# Substitutions in a minibinder against cytochrome c

The binder covers a surface made mostly of loops on cytochrome c from Brevibacillus. This patch combines hydrophobic side chains with accessible backbone groups and a glutamate.

Target sequence: MKVVAPLLLAVMWTFPSQEVGDSAKAELAYRNNCMICHGPALEGGFGPALSHVGSRKTKAQIVRQIQNGGVLMPAFRTQLDAGTIQVLAEWLFAKK

Starting binder, 71 residues in three helices: DEEEFEEVLAELLREYRPKFIAQMKRRGAYSPETDRQFSRHFRGAFRRIYRRTGGPRRAERIMRELIREQF

Computed backbone of the complex, before any changes:
Amino acid sequence: MKVVAPLLLAVMWTFPSQEVGDSAKAELAYRNNCMICHGPALEGGFGPALSHVGSRKTKAQIVRQIQNGGVLMPAFRTQLDAGTIQVLAEWLFAKK
Amino acid sequence: DEEEFEEVLAELLREYRPKFIAQMKRRGAYSPETDRQFSRHFRGAFRRIYRRTGGPRRAERIMRELIREQF
């Protein structure tokens, strides 16, 4: 009888995936949208370094910067969905 | 005036595109696609400054100053 094992394993495997997906999603969004200006290692380039941005800005300030852009930085409000912007901002906010 | 815009943009790209390429290659991140993305982004930034200043040479000066602090 092979009834006992499959149900418990399936439930456990689906529960914690949200946090892993968010980090991978943020890294992909950074590579596809930000890296050309801010560098592959957050070291800066055409745009300022972001390696310590979480020490300079709140998450909310990072969200607004991504949404609205600036003189050199394009606005991403219409290019990225709000969920992607939130995950990216959280990932950047962790850079202290 | 559009002709001068393109001339100044080309001058800026001749100076800054090699720096971008070197940075990307040091990290193994260079590709023809990232090169095209940089060029489009660079052009877009220059055009935004041009629209606010009204002249390609004034926009060039401003853009060089903003970039110099970051490269």

At the start, helix 1 lies against target Ile36, Pro40 and Glu43. Helix 2 spans target Ile36, Phe46, Val71 and Leu72, while helix 3 and the tail also meet target Phe46. Below, target residues are always labelled as such, and all others belong to the binder.

All structures and binding outcomes here are computed, not measured.

## H41I + Q70R

For binding to the target, H41I + Q70R is predicted to be beneficial. In helix 2, Ile41 keeps the histidine's packing on target Ile36, Cys37 and Pro74, but gives up target Phe46 and a hydrogen bond to the target Leu72 backbone. In the tail, Arg70 trades packing on target Gly47 and Pro48 for a hydrogen bond to the target Phe46 backbone. Either substitution could supply the gain, and both are carried forward.

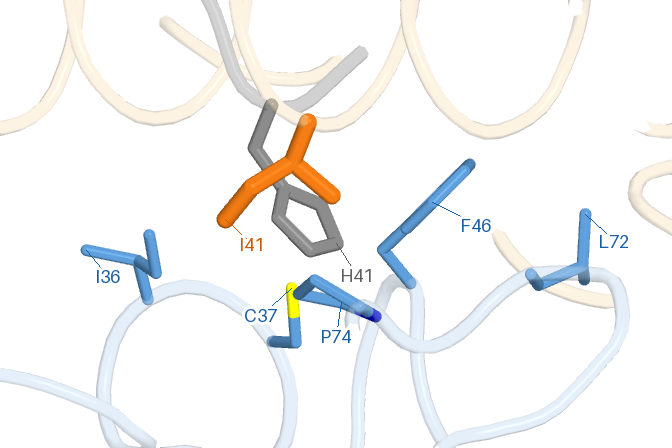
H41I beside target Ile36, Cys37 and Pro74, with the old side chain gray, the new one orange and target residues blue. In every panel, a dashed line is a polar contact in that particular model; a bond that most other predictions lack is treated as absent in the text.

## R27E + R70Q

Predicted binding after R27E + R70Q is far worse than that of the best design so far. Arg27 in helix 1 forms a salt bridge with target Glu43, whereas Glu27 puts a like charge there, probably causing repulsion. Gln70 also gives up the arginine's backbone hydrogen bond.

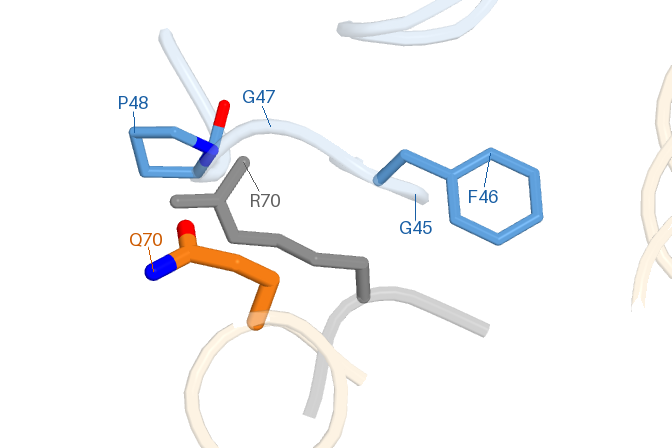
R70Q near target Phe46, Gly47 and Pro48, with the old binder laid onto the new pose.

## F20S + R70M

It would seem that F20S + R70M leaves predicted affinity much lower. Beforehand, Phe20 in helix 1 only grazes target Ile36, and Arg70 bonds to the target Phe46 backbone. The variant cannot be placed reliably on the target, so its new contacts are unknown.

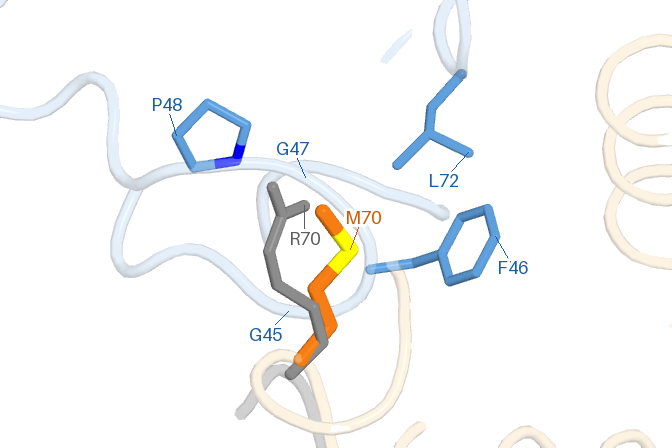
R70M with target Phe46, Pro48 and Leu72.

## I49L + L66F

With I49L + L66F, expected affinity falls sharply relative to the best design so far. Leu49 in helix 2 keeps target Val71 and adds target Leu72, which position 66 in helix 3 touches both before and after. These contacts do not explain the loss, though the new shapes may fit poorly.

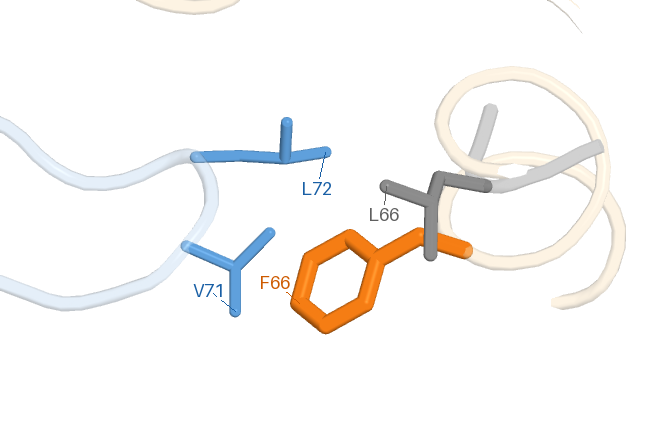
L66F beside target Val71 and Leu72.

## R52Y + R70T

For modelled binding, R52Y + R70T is strongly detrimental. Arg52 in helix 2 has only a marginal contact with target Val71, while threonine has much less reach than the backbone-bonding Arg70. No dependable complex emerges to show which change matters.

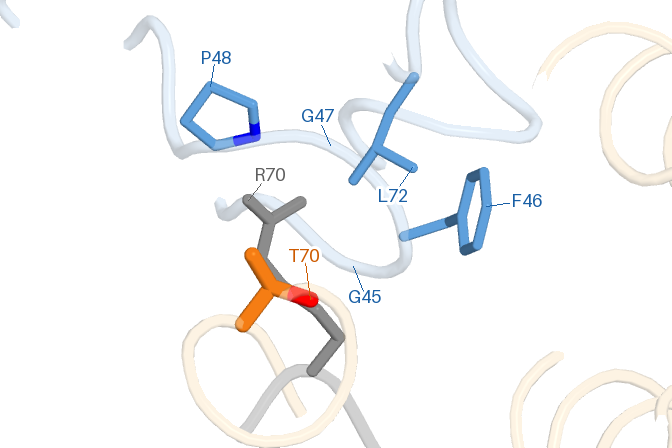
R70T near target Phe46 and Pro48, with the variant laid onto the earlier design's pose.

## R48L + M63Y

After R48L + M63Y, computed binding is much poorer than that of the best design so far, and the binder's placement is uncertain. A leucine side chain cannot replace the hydrogen bonds from Arg48, in helix 2, to the backbone of target Gly70 and Val71. In helix 3, tyrosine may crowd the space where Met63 meets target Phe46 and Leu72.

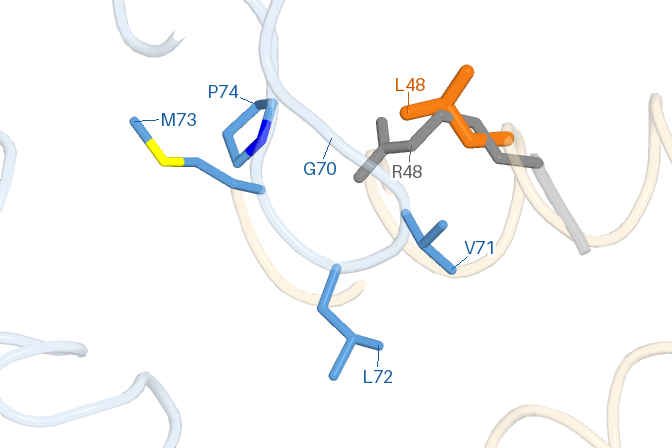
R48L with target Gly70, Val71 and Leu72.

## I49V + R70H

I49V + R70H appears to leave predicted affinity lower. Valine is one carbon smaller than isoleucine and only brushes target Val71, against which Ile49 packs. His70 rests on target Phe46, Gly47 and Pro48 but lacks the arginine's hydrogen bond. Both losses may contribute.

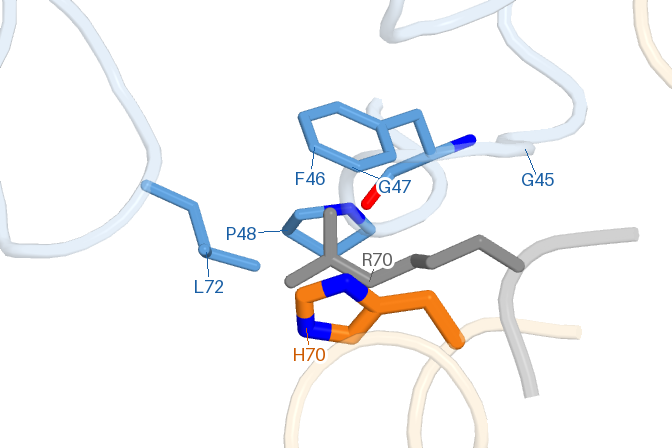
R70H near target Phe46, Gly47 and Pro48, with the old binder superimposed on the new pose.

## F20Y + T34N

With F20Y + T34N, predicted affinity increases relative to the best design so far. Where Phe20 hardly reaches target Ile36, Tyr20 forms a hydrogen bond to its backbone. Asn34 in helix 2 packs against the same residue, as threonine does, and Gln37 loses a bond to the target Asn32 backbone. The added hydroxyl is a plausible cause, but it is not tested alone. Both substitutions are kept.

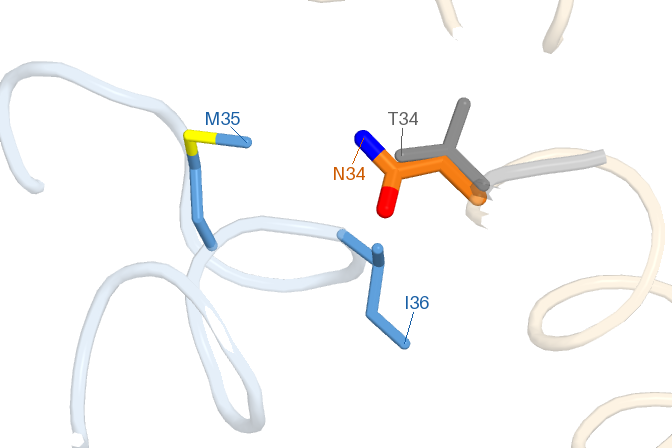
T34N beside target Met35 and Ile36.

## A29G + F42S

For binding, A29G + F42S is predicted to be very harmful, and it yields no trustworthy bound structure. Ala29, in the loop after helix 1, normally touches target Met35 and Pro40, while Phe42 in helix 2 meets target Phe46. Both substitutions remove nonpolar surface that probably helps seat the binder.

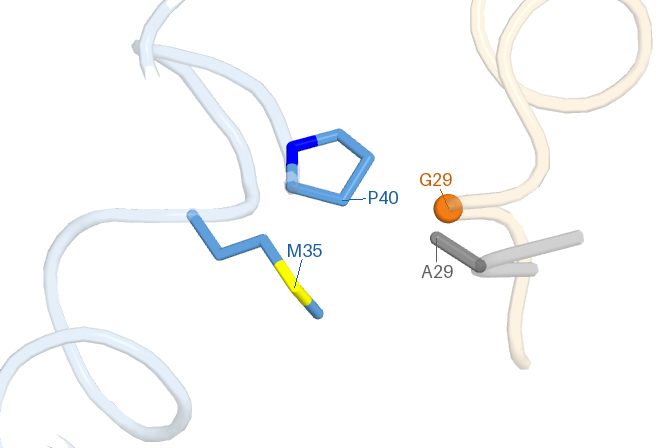
A29G with target Met35 and Pro40.

## R27K + Q37K

Modelled binding after R27K + Q37K is better than that of the best design so far. Lys27 preserves the arginine's packing, its salt bridge to target Glu43 and its hydrogen bond to the target Gly44 backbone. Lys37 in helix 2 stays against target Ile36 and adds a bond to the target Asn32 backbone, which may help, although Met63 loses contact with target Phe46. Both lysines are carried forward.

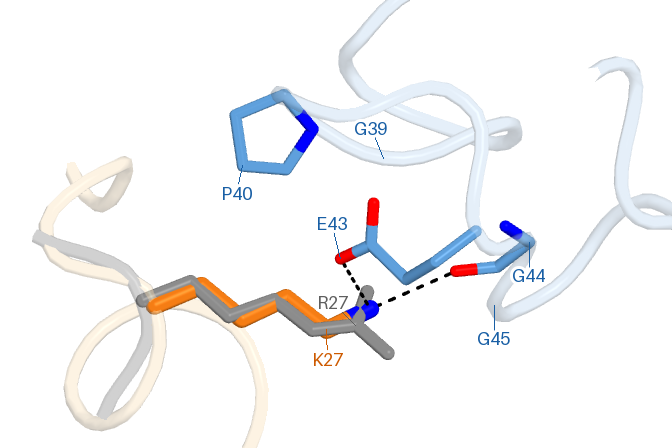
R27K beside target Pro40, Glu43 and Gly44.

## M24Y + K27I

It would seem that M24Y + K27I leaves computed affinity far lower. In helix 1, Tyr24 turns the methionine's faint contacts with target Met35 and Ile36 into backbone hydrogen bonds. Ile27, however, retains only target Pro40, losing the salt bridge and backbone bond. New hydrogen bonds in one place do not guarantee a net gain.

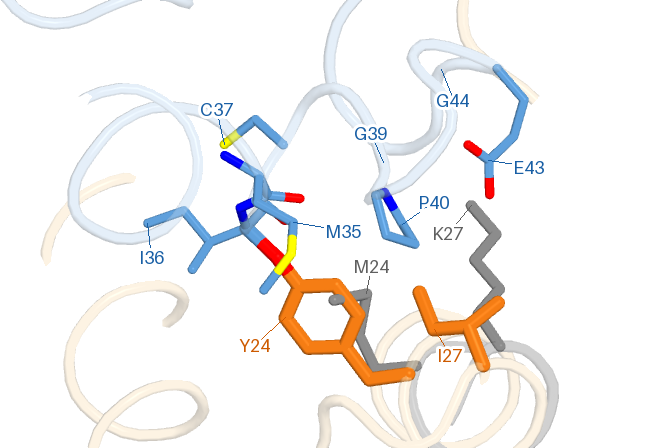
M24Y + K27I with target Met35, Ile36, Pro40 and Glu43.

## N34I + R70L

With N34I + R70L, expected affinity drops far below that of the best design so far. Position 34 still touches target Ile36. Arg70 by now packs against target Gly45, Phe46 and Pro48, and Leu70 covers a similar stretch, while Ile67 loses target Leu72. These modest shifts do not readily explain so large a drop.

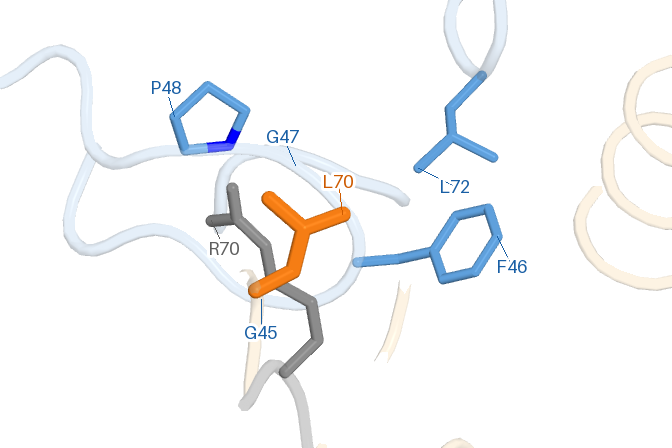
R70L beside target Gly45, Phe46, Gly47 and Pro48.

## K27L + A29G

For predicted binding, K27L + A29G is detrimental. Leu27 keeps target Pro40 but loses the lysine's polar contacts, and Gly29 scarcely reaches the alanine's partners, target Met35 and Pro40. The setback is milder than with A29G + F42S, hinting that losing Phe42 is costly, though the parent designs differ.

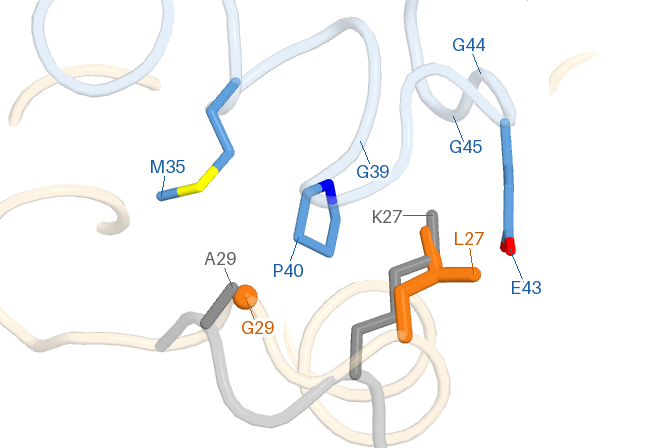
K27L + A29G with target Met35, Pro40 and Glu43.

## I41L + R48I

Binding after I41L + R48I is expected to be far weaker than that of the best design so far. Leu41 holds target Cys37 and Pro74 but lets go of target Ile36. Ile48 makes no lasting contact in place of the arginine's backbone bonds, so helix 2 probably loosens at both sites.

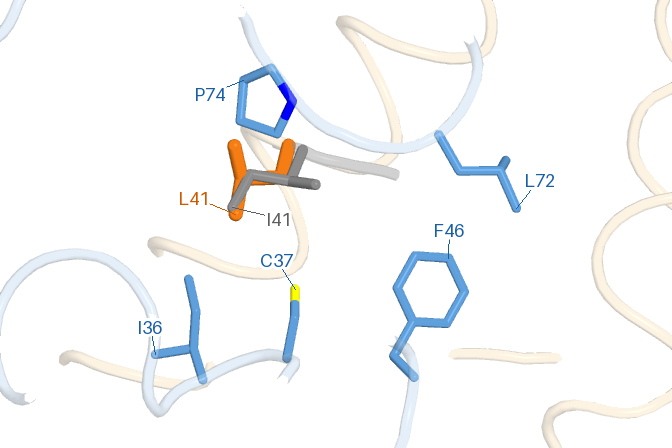
I41L beside target Ile36, Cys37 and Pro74.

## Y20M + I67F

Y20M + I67F appears to leave modelled affinity much lower. Met20 exchanges the tyrosine's hydrogen bond for packing on target Phe46. In helix 3, Phe67 meets target Phe46 and Leu72 just as isoleucine does, but Ala29, Phe42 and Met63 all lose contacts, possibly because the larger ring displaces the binder.

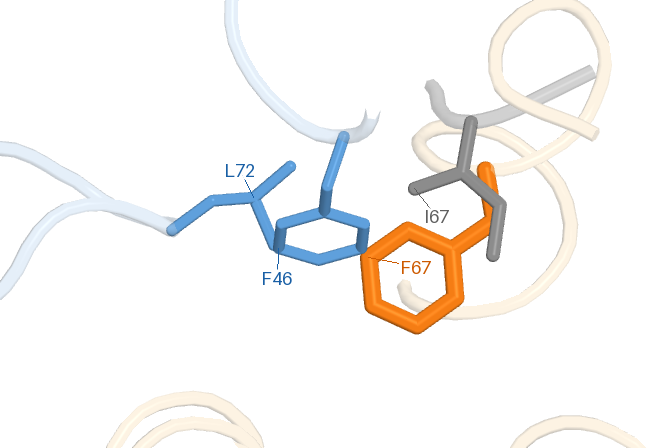
I67F with target Phe46 and Leu72.

## F42Y + M63Y

With F42Y + M63Y, computed affinity decreases greatly relative to the best design so far. Tyr42 remains on target Phe46, and Tyr63 adds that residue while keeping target Leu72. The contacts offer no explanation, although burying hydroxyl groups in a hydrophobic patch could be costly.

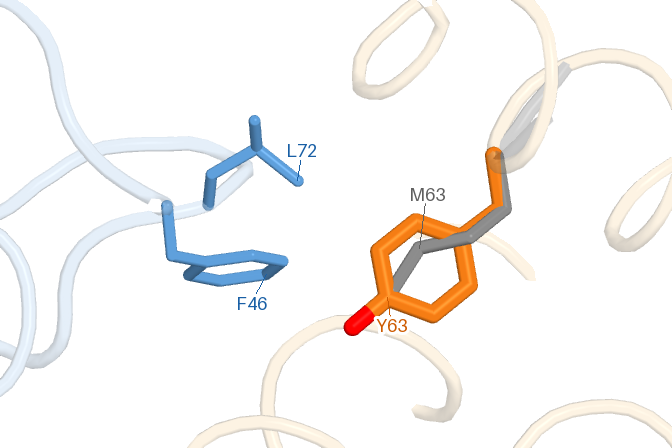
M63Y beside target Phe46 and Leu72.

## K27S + R70S

For binding to the target, K27S + R70S is predicted to be highly unfavorable. Ser27 touches target Pro40 but no longer reaches target Glu43 or Gly44. Ser70 bonds to the target Phe46 backbone without the arginine's packing. Serine is probably too short to replace either long, charged side chain.

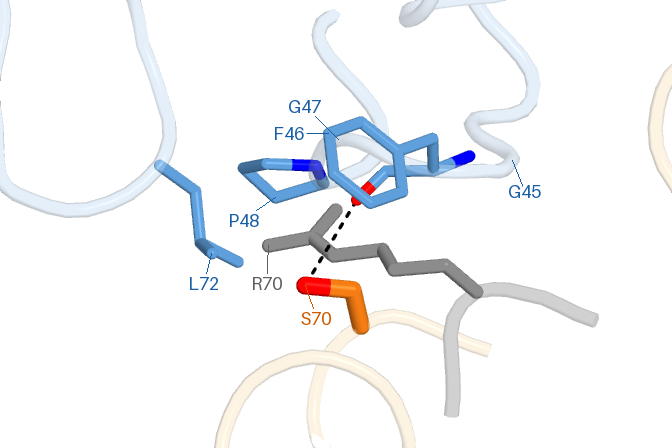
R70S near target Gly45, Phe46 and Pro48, with the old binder laid onto the new pose.

## K27L + L66A

Predicted binding after K27L + L66A is much worse than that of the best design so far. Leu27 lies against target Pro40 and Glu43 but cannot pair with the charge. Ala66 still touches target Leu72 with a smaller side chain, and Arg48 loses its bond to target Gly70. Both polar contacts and packing may suffer.

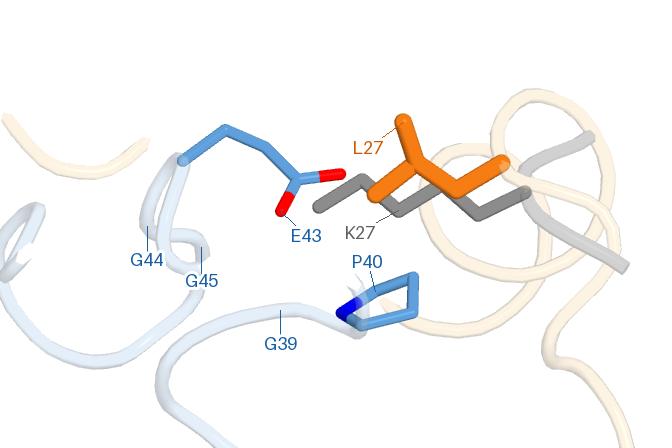
K27L beside target Pro40 and Glu43.

## K37S + R70M

It would seem that K37S + R70M leaves expected affinity far lower. Ser37 loses the bond to target Asn32 and most contact with target Ile36. Met70 keeps target Phe46 but trades target Gly45 and Pro48 for target Leu72. Either change could be responsible.

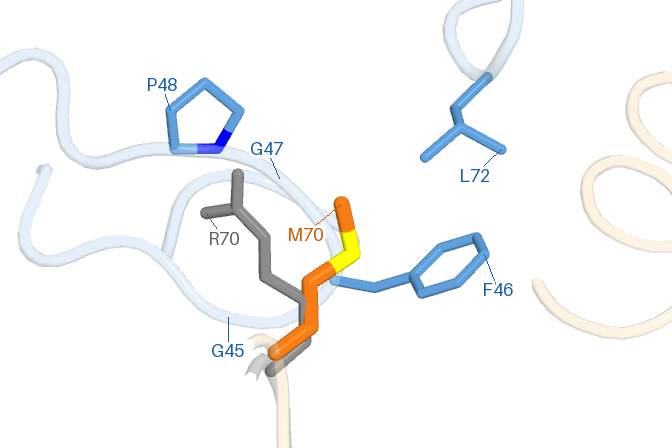
R70M with target Phe46, Pro48 and Leu72.

## What the target wants from a binder

The best design overall carries F20Y + R27K + T34N + Q37K + H41I + Q70R. It has a confidently modelled interface and is predicted to bind far better than the starting design.

Final sequence: DEEEFEEVLAELLREYRPKYIAQMKRKGAYSPENDRKFSRIFRGAFRRIYRRTGGPRRAERIMRELIRERF

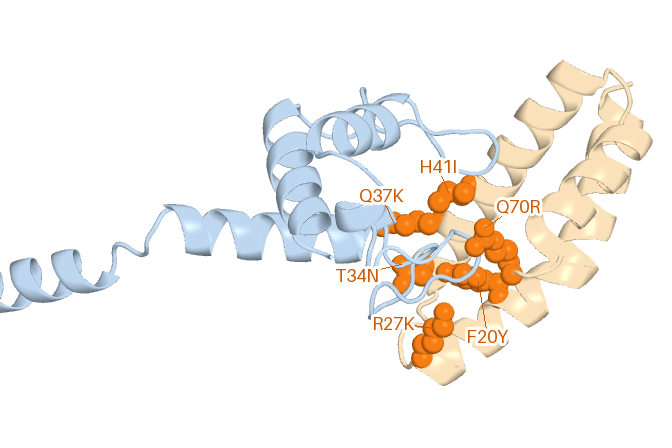
The final complex, with the target pale blue, the binder pale orange and side chains that differ from the start as orange spheres.

Because substitutions come in pairs, preferences at single positions are inferences. The predictions favor a closely fitted hydrophobic center: Phe38, Phe42, Ile67 and Phe71 around target Phe46, Ile41 against target Ile36, Cys37 and Pro74, and Ala45, Ile49, Met63 and Leu66 along target Val71 and Leu72. Ala29 adds a small contact with target Met35 and Pro40.

Around this center, they favor a positive charge at position 27 facing target Glu43, and long hydrogen bond donors that reach the target backbone, namely Tyr20, Lys37 and Arg48. Arginine is also preferred at position 70, where every variant replacing it fares worse. The predictions argue against neutral or acidic residues at position 27, aliphatic ones at 48, shrinking Ala29 or Phe42, and new aromatic rings at 63, 66 or 67.